# Design review of a minibinder against Cohnella UreD

The target was the urease accessory protein UreD from Cohnella, or possibly one domain of it. UreD proteins help assemble the nickel active site of urease.

Target sequence: MRPRSDRDGTASPIFARPDNGPTAAAAATKPPPSGSAVLAELRAAATMSGGRPALAERYHTAPLKIAKTFDLDDTPVPALGVVQMDVSPGLLDGDRYRFDWRLDPGARVYATNQAYTRVHPCPDAAATVEQRFRLGADAVLEWMPEPVMLYRDANYICDTEIELARNAVCIVSEVFCPGRISRGECFDFASYDTRMRVTYEGELVHYQRQRWQPEFMPLTSPGCFGDYTHVGTLGAFGDRIGQKTADAVHDALEAAMPGETNVVWSVAATARFGLVVMAAGRRGWELQRLLLAAWDALRLILWGAAPRRLLKEAWMNE

Starting binder, 64 residues: MRKIEFNFDDLLKDEDGNQLPDGFDAYSMMAFFEAEKIMNERGETDGKKFLKLYYKLRKEYIEQ

The two are predicted to dock like this:
């Protein structure tokens, strides 16, 4: 399918579109595009059972699945490891993926996914991801996914909603890849639009958006990314997280990345109950290494816990 | 060690306090990195001075 870039970053919430219809002769009209857009859902719930976190709900539709789970006993409090999977080539025109995670009080989950989230050309409608993370009191979610890669004419929207109860902590990261660099594809996507809301006990405590549209913003210019091509972001949210936490993470990153010249990064506290790590670099693995160092620091600062990794291939693809 | 105190939320606004339509875009990100670098080189930790520098740099980057 030949990609289109004339669609803005707005995706329809409608689940399905007809593949065909009597309107072929009315191709000049702007009706919703016909097609076989995928509407997929993954719902998961973690609960405490016998002192250990376990999945109490495990529901998904193709092409999403929970690929595997495993027990993590590397801290004073047991955690559940989860690997999500998309068994398709990635998000196509108009596809909509919805993820809904609920953690019961005290439940602790480390989650990641199997492979890059690839966003293909979107001639008619944005490809969308909606993520909702609902954390009960004292619950912890550490969401450290593989990168998101935007192919030529990709139009990607990602909406994330994080709901925190007392003492809950949510750590989320993202590495952005601007295309298949080895094939000469870089910043050829149409739109990248991520939005995140964080609530604490029902009150909004953080909102941020990042929207990049190469057609309207000269991303390679000196005032923009210049020769940086990849972006890494990590957010950590919880009622114990503030300026002192942000300073400690910053100090830990300086110590972990001495003399680093290939990645530029900064750490800032949010107005309430959070911090953000931002980084730009030239390769995905450089950003992963930085975000993993930030994650290691957070685990030590918050819980006195050792670093943790799922057994996955390093994401050293440029 | 850098101790420049400001809220990340301030970076999501322009100097007049209006929400940025694209949020924390590429100009915001690069202005953030450069402002922090300059403040550190000067030994300056005042968050209001940091934000003034950030807004100035971001505006210059847009106007390039």
């Amino acid at each position: 399918m030949r990609p289109r870039s004339d669609r803005d970053g707005t995706a329809s919430p409608i689940f399905a579109r007809p593949d065909n219809g009597p309107t072929a002769a009315a191709a000049a009209t702007k009706p919703p595009p016909s097609g076989s857009a995928v509407l997929a859902e993954l719902r998961a719930a973690a609960t405490m059972s016998g002192g250990r976190p376990a999945l109490a709900e495990r529901y998904h539709t193709a092409p999403l699945k929970i690929a595997k789970t495993f027990d993590l006993d590397d801290t004073p409090v047991p955690a559940l490891g989860v690997v999500q999977m998309d068994v398709s080539p990635g998000l196509l025109d108009g596809d909509r993926y919805r993820f809904d995670w609920r953690l019961d009080p005290g439940a602790r989950v480390y989650a990641t996914n199997q492979a890059y989230t690839r966003v293909h050309p979107c001639p008619d409608a944005a490809a969308t991801v909606e993520q909702r993370f609902r954390l009960g009191a004292d619950a912890v979610l550490e969401w450290m996914p593989e990168p998101v890669m935007l192919y030529r004419d990709a139009n990607y929207i990602c909406d994330t909603e994080i709901e925190l109860a007392r003492n809950a902590v949510c750590i989320v990261s993202e590495v952005f890849c601007p295309g298949r660099i080895s094939r000469g594809e870089c910043f050829d996507f149409a739109s990248y639009d991520t939005r995140m809301r964080v609530t604490y006990e029902g009150e909004l405590v953080h909102y941020q958006r990042q929207r990049w549209q190469p057609e309207f913003m000269p991303l390679t210019s000196p005032g923009c990314f210049g020769d940086y091509t990849h972006v890494g972001t990590l957010g950590a949210f919880g009622d114990r997280i503030g300026q002192k936490t942000a300073d400690a993470v910053h100090d830990a990153l300086e110590a972990a990345m001495p003399g680093e010249t290939n990645v530029v990064w900064s750490v800032a506290a949010t107005a309430r109950f959070g911090l953000v790590v931002m980084a730009a670099g030239r390769r995905g693995w450089e950003l992963q290494r930085l975000l993993l160092a930030a994650w290691d620091a957070l685990r030590l600062i918050l819980w006195g816990a050792a670093p943790r990794r799922l057994l996955k291939e390093a994401w050293m693809n440029e | 060690m850098r101790k420049i105190e400001f809220n990340f939320d301030d970076l999501l606004k322009d100097e007049d306090g209006n929400q940025l339509p694209d949020g924390f875009d590429a100009y915001s990100m690069m202005a953030f990195f450069e402002a922090e670098k300059i403040m550190n080189e000067r030994g300056e930790t005042d968050g209001k001075k940091f934000l003034k520098l950030y807004y100035k740099l971001r505006k210059e980057y847009i106007e390039q």

The site lay across a group of target strands, including His206 to Trp212, Val264 to Ala269 and Val276 to Ala280. It was bordered by a largely nonpolar loop region, from Met217 to Tyr228, and by a helix carrying Asp247, His250, Asp251 and Glu254.

Every structure and binding outcome described here was computed, and none was measured. Each candidate was built from the best design at that point, called the parent, and compared with it.

## 1. Glutamate 5 to serine

Changing the binder's glutamate 5 to serine was predicted to improve binding. Glu5, in the N-terminal loop, had rested against target Gln243, whereas the serine made no lasting contact. The contacts did not explain the gain, although removing a negative charge near the target's acidic helix may have helped. This candidate became the parent.

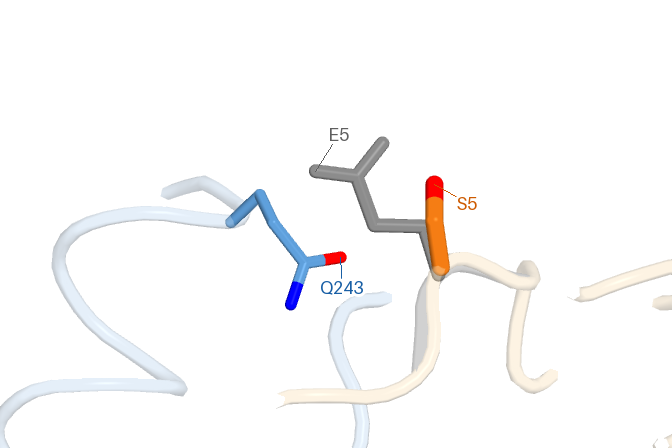
Glutamate 5 to serine beside target Gln243, with the old side chain in gray, the new one in orange and the target in blue. Each close-up shows one of several predicted models, with close polar atoms joined by dashes; only those that persist from model to model count as bonds in the text.

## 2. Leucine 12 to glutamine

The replacement of leucine 12 by glutamine, in the binder's first helix, was predicted to be neutral. Both side chains lay against target Gln208, and the glutamine added hydrogen bonds to the backbone of target Tyr207 and Arg209. Those bonds may only have repaid the cost of stripping water from the amide. Leu12 stayed.

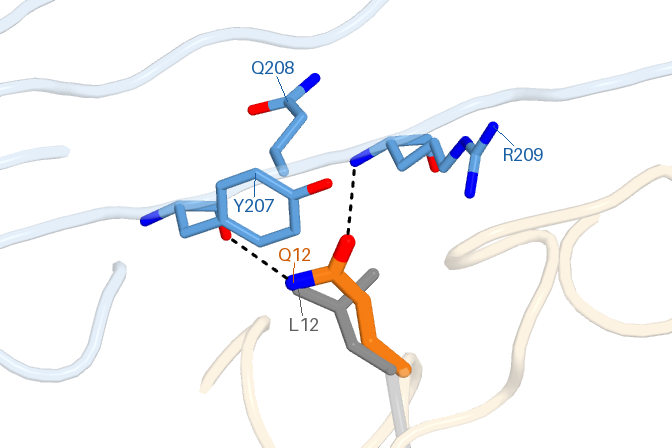
Leucine 12 to glutamine, with target Tyr207, Gln208 and Arg209.

## 3. Asparagine 7 to aspartate

With asparagine 7 changed to aspartate, the candidate scored level with the parent. Either residue at this loop position touched target Ala271, while elsewhere binder Glu36 lost a hydrogen bond to target His250. The added charge appeared to be tolerated, but it was not carried forward.

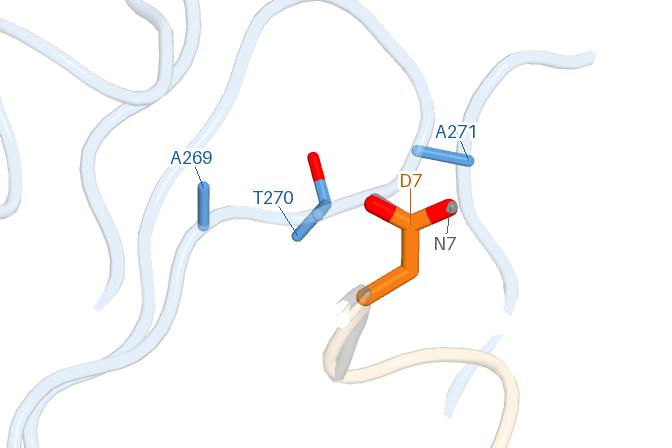
Asparagine 7 to aspartate, with target Ala269, Thr270 and Ala271.

## 4. Lysine 3 to tyrosine

The change of lysine 3 to tyrosine was predicted to impair binding. Lys3, in the N-terminal loop, had lain against target Asp247 and formed a salt bridge with Asp251. The tyrosine gave up that bridge for hydrogen bonds to target Gln243 and Asp247, and its ring met Asp247 and His250.

Contacts also changed well beyond this position. Binder Ser5, Asn7 and Phe24 gained hydrogen bonds, but binder Arg2 lost its bond to target His250, and binder Ala26 and Tyr27 parted from target Cys224 and Gly223, respectively. Fitting the bulky ring may have cost more than the new bonds returned. The parent was retained.

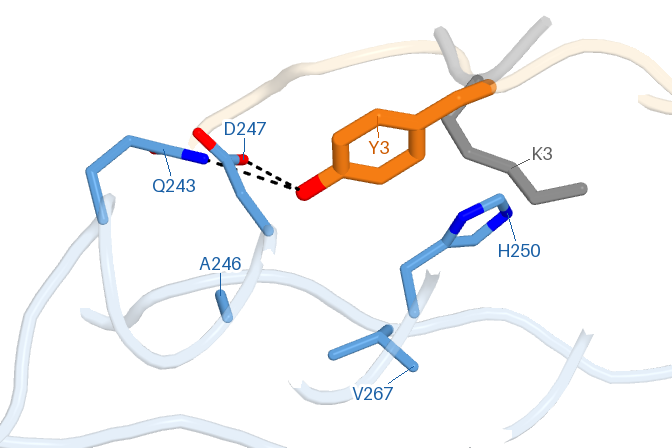
Lysine 3 to tyrosine near target Gln243, Asp247 and His250, with the old binder laid onto the new pose.

## 5. Phenylalanine 33 to isoleucine

The candidate carrying phenylalanine 33 to isoleucine was predicted to bind far more weakly. From the binder's second helix, Phe33 had spanned two target strands, covering Val264, Trp265 and Ser266 on one and Met278 and Ala279 on the other. Isoleucine reached only Val264 and Trp265.

Binder Phe8 and Phe32 picked up contacts, while binder Arg2 and Pro21 lost hydrogen bonds. Since isoleucine is also hydrophobic, the result suggested that this patch needed the reach and flat face of the ring. Phe33 was kept.

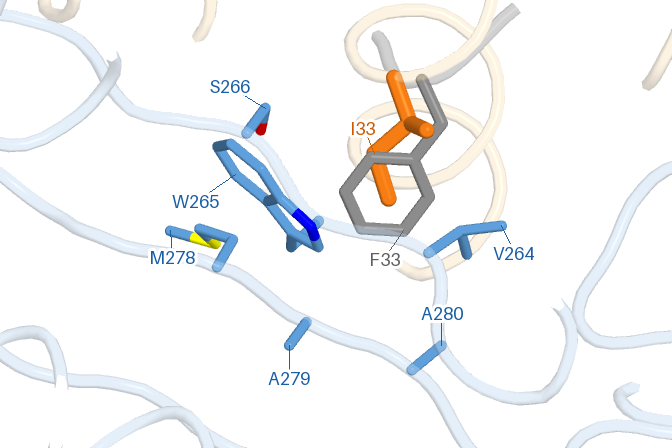
Phenylalanine 33 to isoleucine, with target Val264 to Ser266 and Met278 to Ala280.

## 6. Tyrosine 27 to leucine

Changing tyrosine 27 to leucine made no appreciable difference in silico. Tyr27, early in the second helix, had contacted target Met217, Gly223 and Cys224, whereas leucine settled against target Pro218. Other contacts came and went, with binder Ala26 moving from target Cys224 to Trp212. This loop region seemed to accept more than one nonpolar arrangement, and the parent stood.

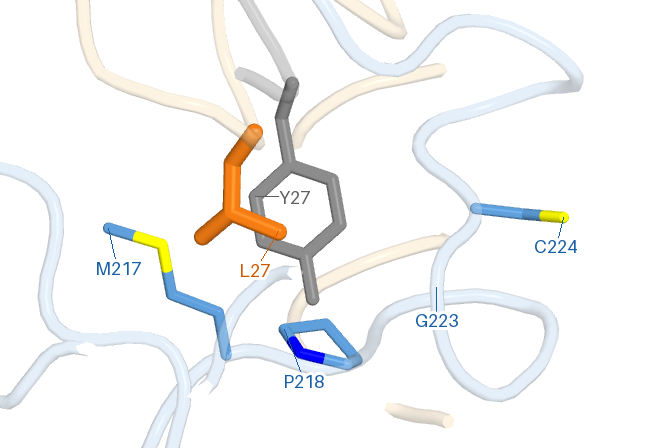
Tyrosine 27 to leucine, with target Met217, Pro218, Gly223 and Cys224.

## 7. Lysine 3 to asparagine

Lysine 3 to asparagine was predicted to be neutral. The shorter side chain lost the salt bridge to target Asp251 and only grazed Asp247. The bridge therefore looked dispensable, which made its loss an unlikely sole cause of the earlier tyrosine result. Lys3 remained.

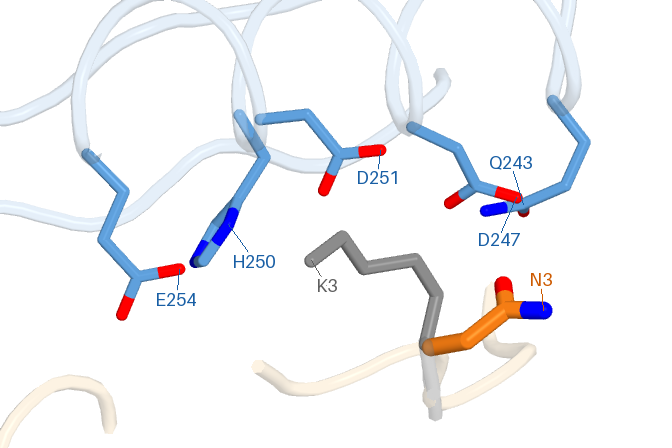
Lysine 3 to asparagine, with target Asp247, His250 and Asp251 among the residues drawn.

## 8. Arginine 2 to valine and glutamate 36 to valine

A candidate combining arginine 2 to valine with glutamate 36 to valine outperformed the parent in silico. Arg2 had formed a hydrogen bond with target His250 and a salt bridge with Glu254, whereas Val2 held His250 through its backbone. In the second helix, Glu36 had hydrogen-bonded to target His250 and Ser266, and Val36 instead made nonpolar contact with target Val264.

The binder shifted on the target. Its Met1 gained backbone hydrogen bonds to target His250 and Glu254 and also reached Val264, while its Asn7, Phe8 and Pro21 each gave up a contact. Better nonpolar cover around Val264 was a plausible reason for the gain, but neither replacement was tested alone. Both were carried forward.

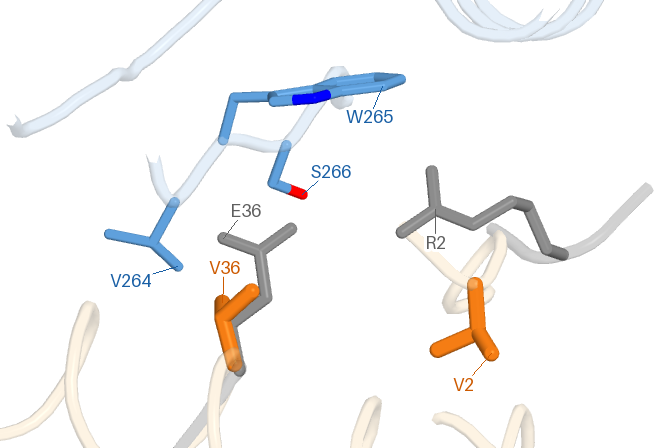
Arginine 2 to valine and glutamate 36 to valine, with target Val264, Trp265 and Ser266 and the old binder laid onto the new pose.

## 9. Phenylalanine 32 to valine

Predicted binding was essentially unchanged by phenylalanine 32 to valine. This second-helix position lost contact with target Ser266 but kept Met278, which binder Leu11 now touched as well. Unlike its neighbor at position 33, this ring appeared expendable. The replacement offered no advantage, however, and was not adopted.

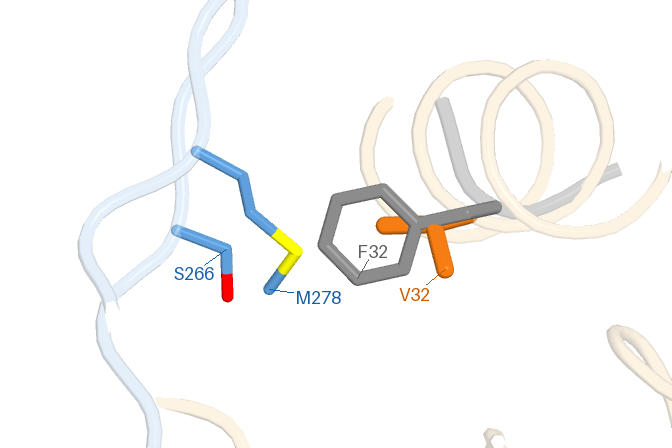
Phenylalanine 32 to valine, with target Ser266 and Met278.

## 10. Lysine 3 to methionine

The candidate with lysine 3 changed to methionine scored about the same as the parent. Methionine lay along target Asp247 and His250, as lysine had, without the salt bridge to Asp251. This again suggested that a positive charge added little here, perhaps because water screened it. The parent was unchanged.

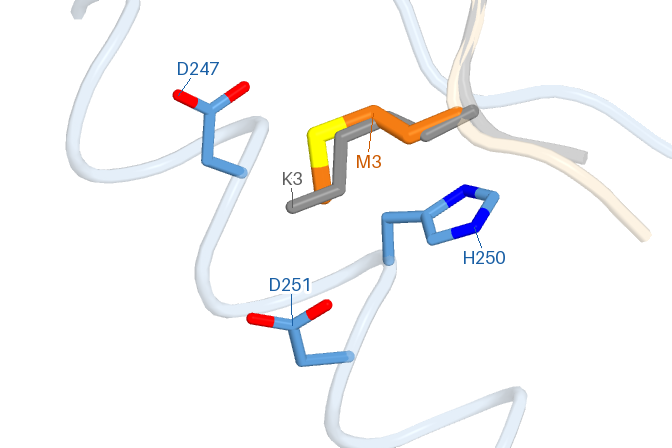
Lysine 3 to methionine, with target Asp247, His250 and Asp251.

## 11. Lysine 37 to valine

Lysine 37 to valine, in the second helix, was predicted neither to improve nor to impair binding. The lysine had only brushed target Tyr228 and Val264, and the valine sat more firmly on Val264. Further nonpolar contact at this edge apparently had little value, so Lys37 stayed.

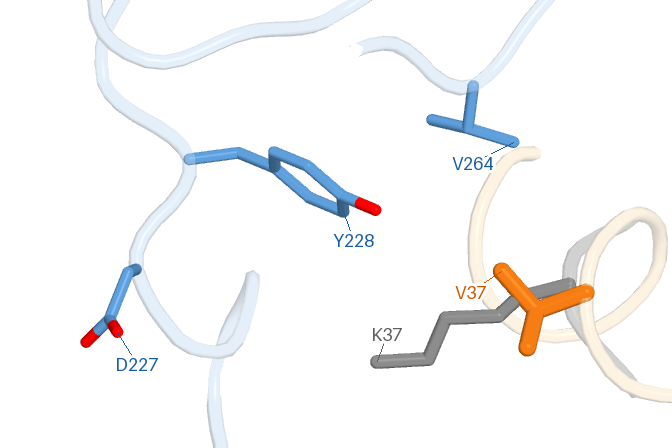
Lysine 37 to valine, with target Asp227, Tyr228 and Val264.

## 12. Lysine 3 to serine and phenylalanine 8 to isoleucine

Together, lysine 3 to serine and phenylalanine 8 to isoleucine were predicted to be strongly deleterious. Ser3 kept contact with target His250 but lost Asp247 and Asp251. Phe8, in the first helix, had nestled among target His206, Gln208, Thr270, Val276 and Met278. Isoleucine preserved the backbone hydrogen bond to target Ala269 and touched Ala268, Thr270 and Val276, but fell short of His206, Gln208 and Met278.

Because position 3 had tolerated asparagine and methionine, loss of the ring was the likelier cause, although the pairing left that unproven. Neither replacement was kept.

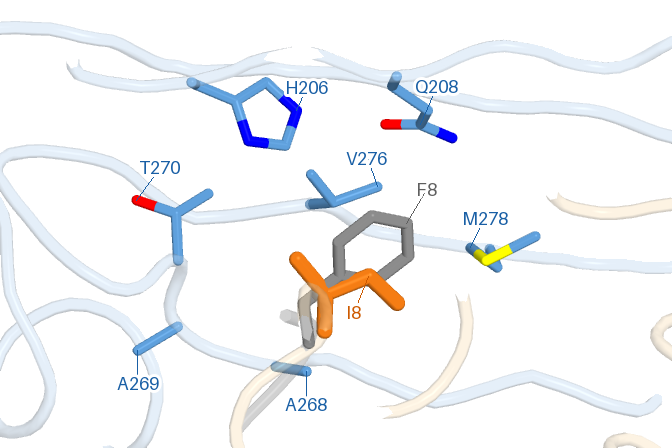
Phenylalanine 8 to isoleucine, with target residues including His206, Gln208, Val276 and Met278.

## 13. Phenylalanine 24 to proline

Changing phenylalanine 24 to proline left the candidate on a par with the parent in silico. Phe24, in the loop before the second helix, had contacted target Gln210 and Met278 and shared a backbone hydrogen bond with Arg209. Proline, which has no amide hydrogen to donate, kept only the Gln210 contact. Binder Gly23 took over the backbone pairing with target Arg209, which may have offset the loss. The proline was not carried forward.

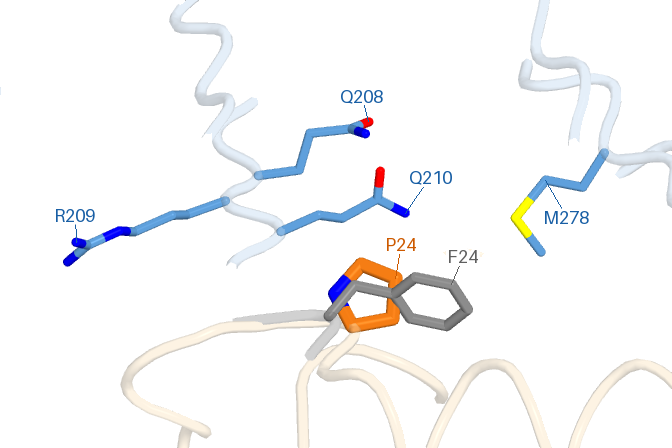
Phenylalanine 24 to proline, with target Gln208, Arg209, Gln210 and Met278.

## 14. Phenylalanine 32 to tyrosine

With phenylalanine 32 changed to tyrosine, the candidate scored below the parent. The tyrosine kept target Met278 and lost Ser266, but valine had done the same without penalty. This time binder Asp22 also lost its salt bridge to target Arg211, and binder Phe24 its backbone bond to target Arg209. Accommodating the extra hydroxyl may have disturbed the seating of that binder loop. Phe32 was retained.

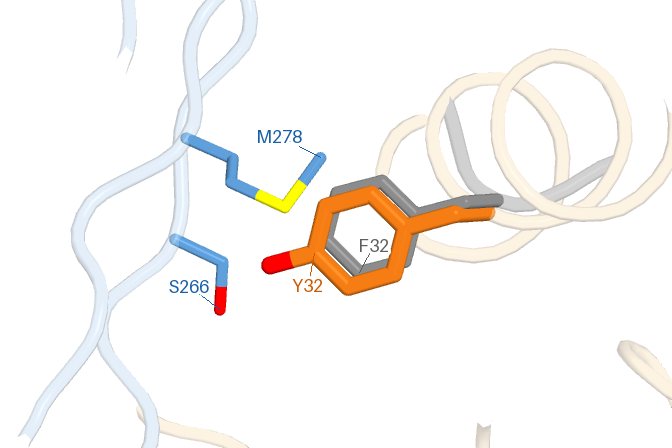
Phenylalanine 32 to tyrosine, with target Ser266 and Met278.

## 15. Phenylalanine 24 to leucine

Phenylalanine 24 to leucine was predicted to be beneficial. Leucine gave up target Met278, kept the Gln210 contact and the backbone bond with Arg209, and added a hydrogen bond from its own backbone to target Trp212. Binder Pro21 and Asp22 gained backbone hydrogen bonds to target Arg209 and Arg211, respectively, and binder Asp9 reached target Thr270.

A smaller side chain that retained its backbone amide hydrogen, unlike proline, probably let the loop pair more fully with the target strand. This candidate became the parent.

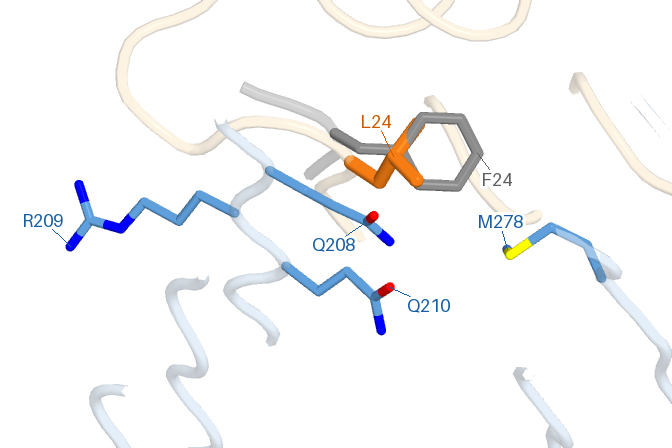
Phenylalanine 24 to leucine, with target Gln208, Arg209, Gln210 and Met278.

## 16. Methionine 1 to histidine

No real change in binding was predicted for methionine 1 to histidine. Met1 had rested on target Val264 and Trp265, with a backbone hydrogen bond to His250. Histidine lost Val264 but added hydrogen bonds to target Glu254 and Trp265, while binder Asn7 lost one to target Ala271. Gains and losses seemed to cancel, and Met1 stayed.

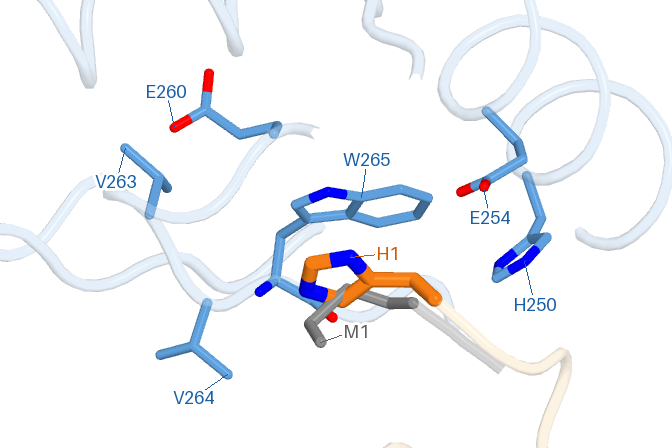
Methionine 1 to histidine, with target residues including His250, Glu254, Val264 and Trp265.

## 17. Phenylalanine 8 to leucine and leucine 12 to histidine

The candidate pairing phenylalanine 8 to leucine with leucine 12 to histidine underperformed the parent in silico. Leu8 retained only target Val276 from the ring's broad footprint and lost the backbone bond to Ala269. His12 lay against target Gln208, which Leu12 had merely skimmed in this parent. Binder Asn7 also lost hydrogen bonds to target Thr270 and Ala271.

Position 12 had earlier accepted a polar residue, so the missing ring was again the more probable cause, though it was not isolated. Both replacements were set aside.

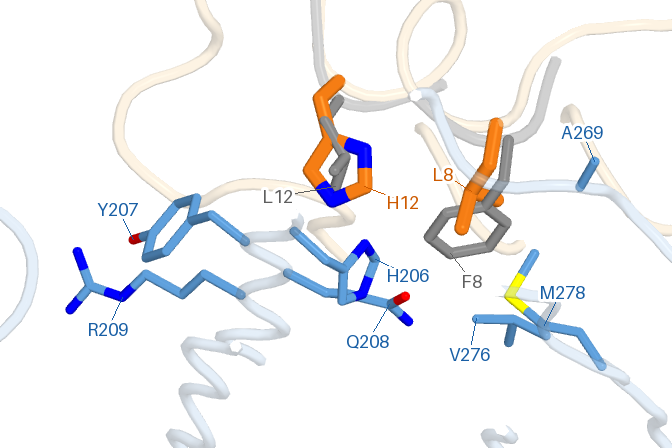
Phenylalanine 8 to leucine and leucine 12 to histidine, with target His206 to Arg209, Ala269, Val276 and Met278.

## The resulting design and what the target favored

The best design was candidate 15, which carried arginine 2 to valine, glutamate 5 to serine, phenylalanine 24 to leucine and glutamate 36 to valine. It scored far above the starting binder, and its interface was predicted with confidence.

Final sequence: MVKISFNFDDLLKDEDGNQLPDGLDAYSMMAFFEAVKIMNERGETDGKKFLKLYYKLRKEYIEQ

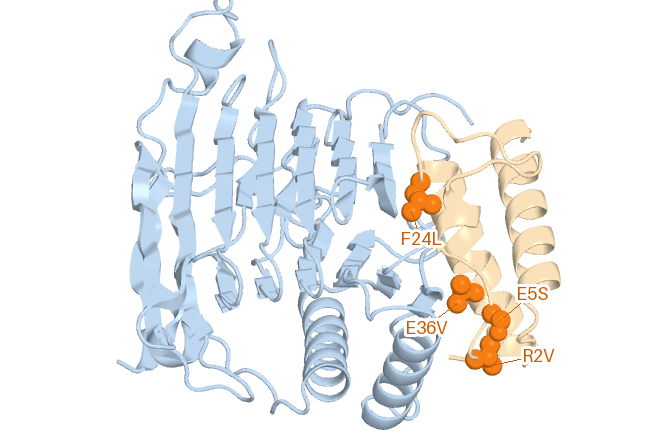
The whole final complex, with the target in pale blue, the binder in pale orange and the side chains that differ from the start as orange spheres.

The predictions favored two aromatic anchors on the target's strands. Binder Phe33 covered target Val264 and Met278 to Ala280, and binder Phe8 reached from target His206 and Gln208 to Val276 and Met278. The evidence was direct for Phe33, whereas that for Phe8 came only from paired replacements.

Around these anchors, the predictions favored hydrogen bonds involving the backbone, from binder residues 7 to 9 to target Ala269 to Ala271, and from binder Pro21, Asp22 and Leu24 to target Arg209, Arg211 and Trp212. Leucine was the best residue tried at binder position 24, a small uncharged serine was preferred to glutamate at 5, and valines at 2 and 36 were preferred as a pair to the charged originals. Binder positions 1, 7, 12, 27 and 37 accepted the single replacements tried, and extra side-chain hydrogen bonds at 1 and 12 brought no predicted benefit.

The changes to avoid, according to the predictions, were smaller aliphatic side chains in place of the ring at binder position 33 and probably 8, and tyrosine at 3 or 32, both of which tolerated less bulky alternatives.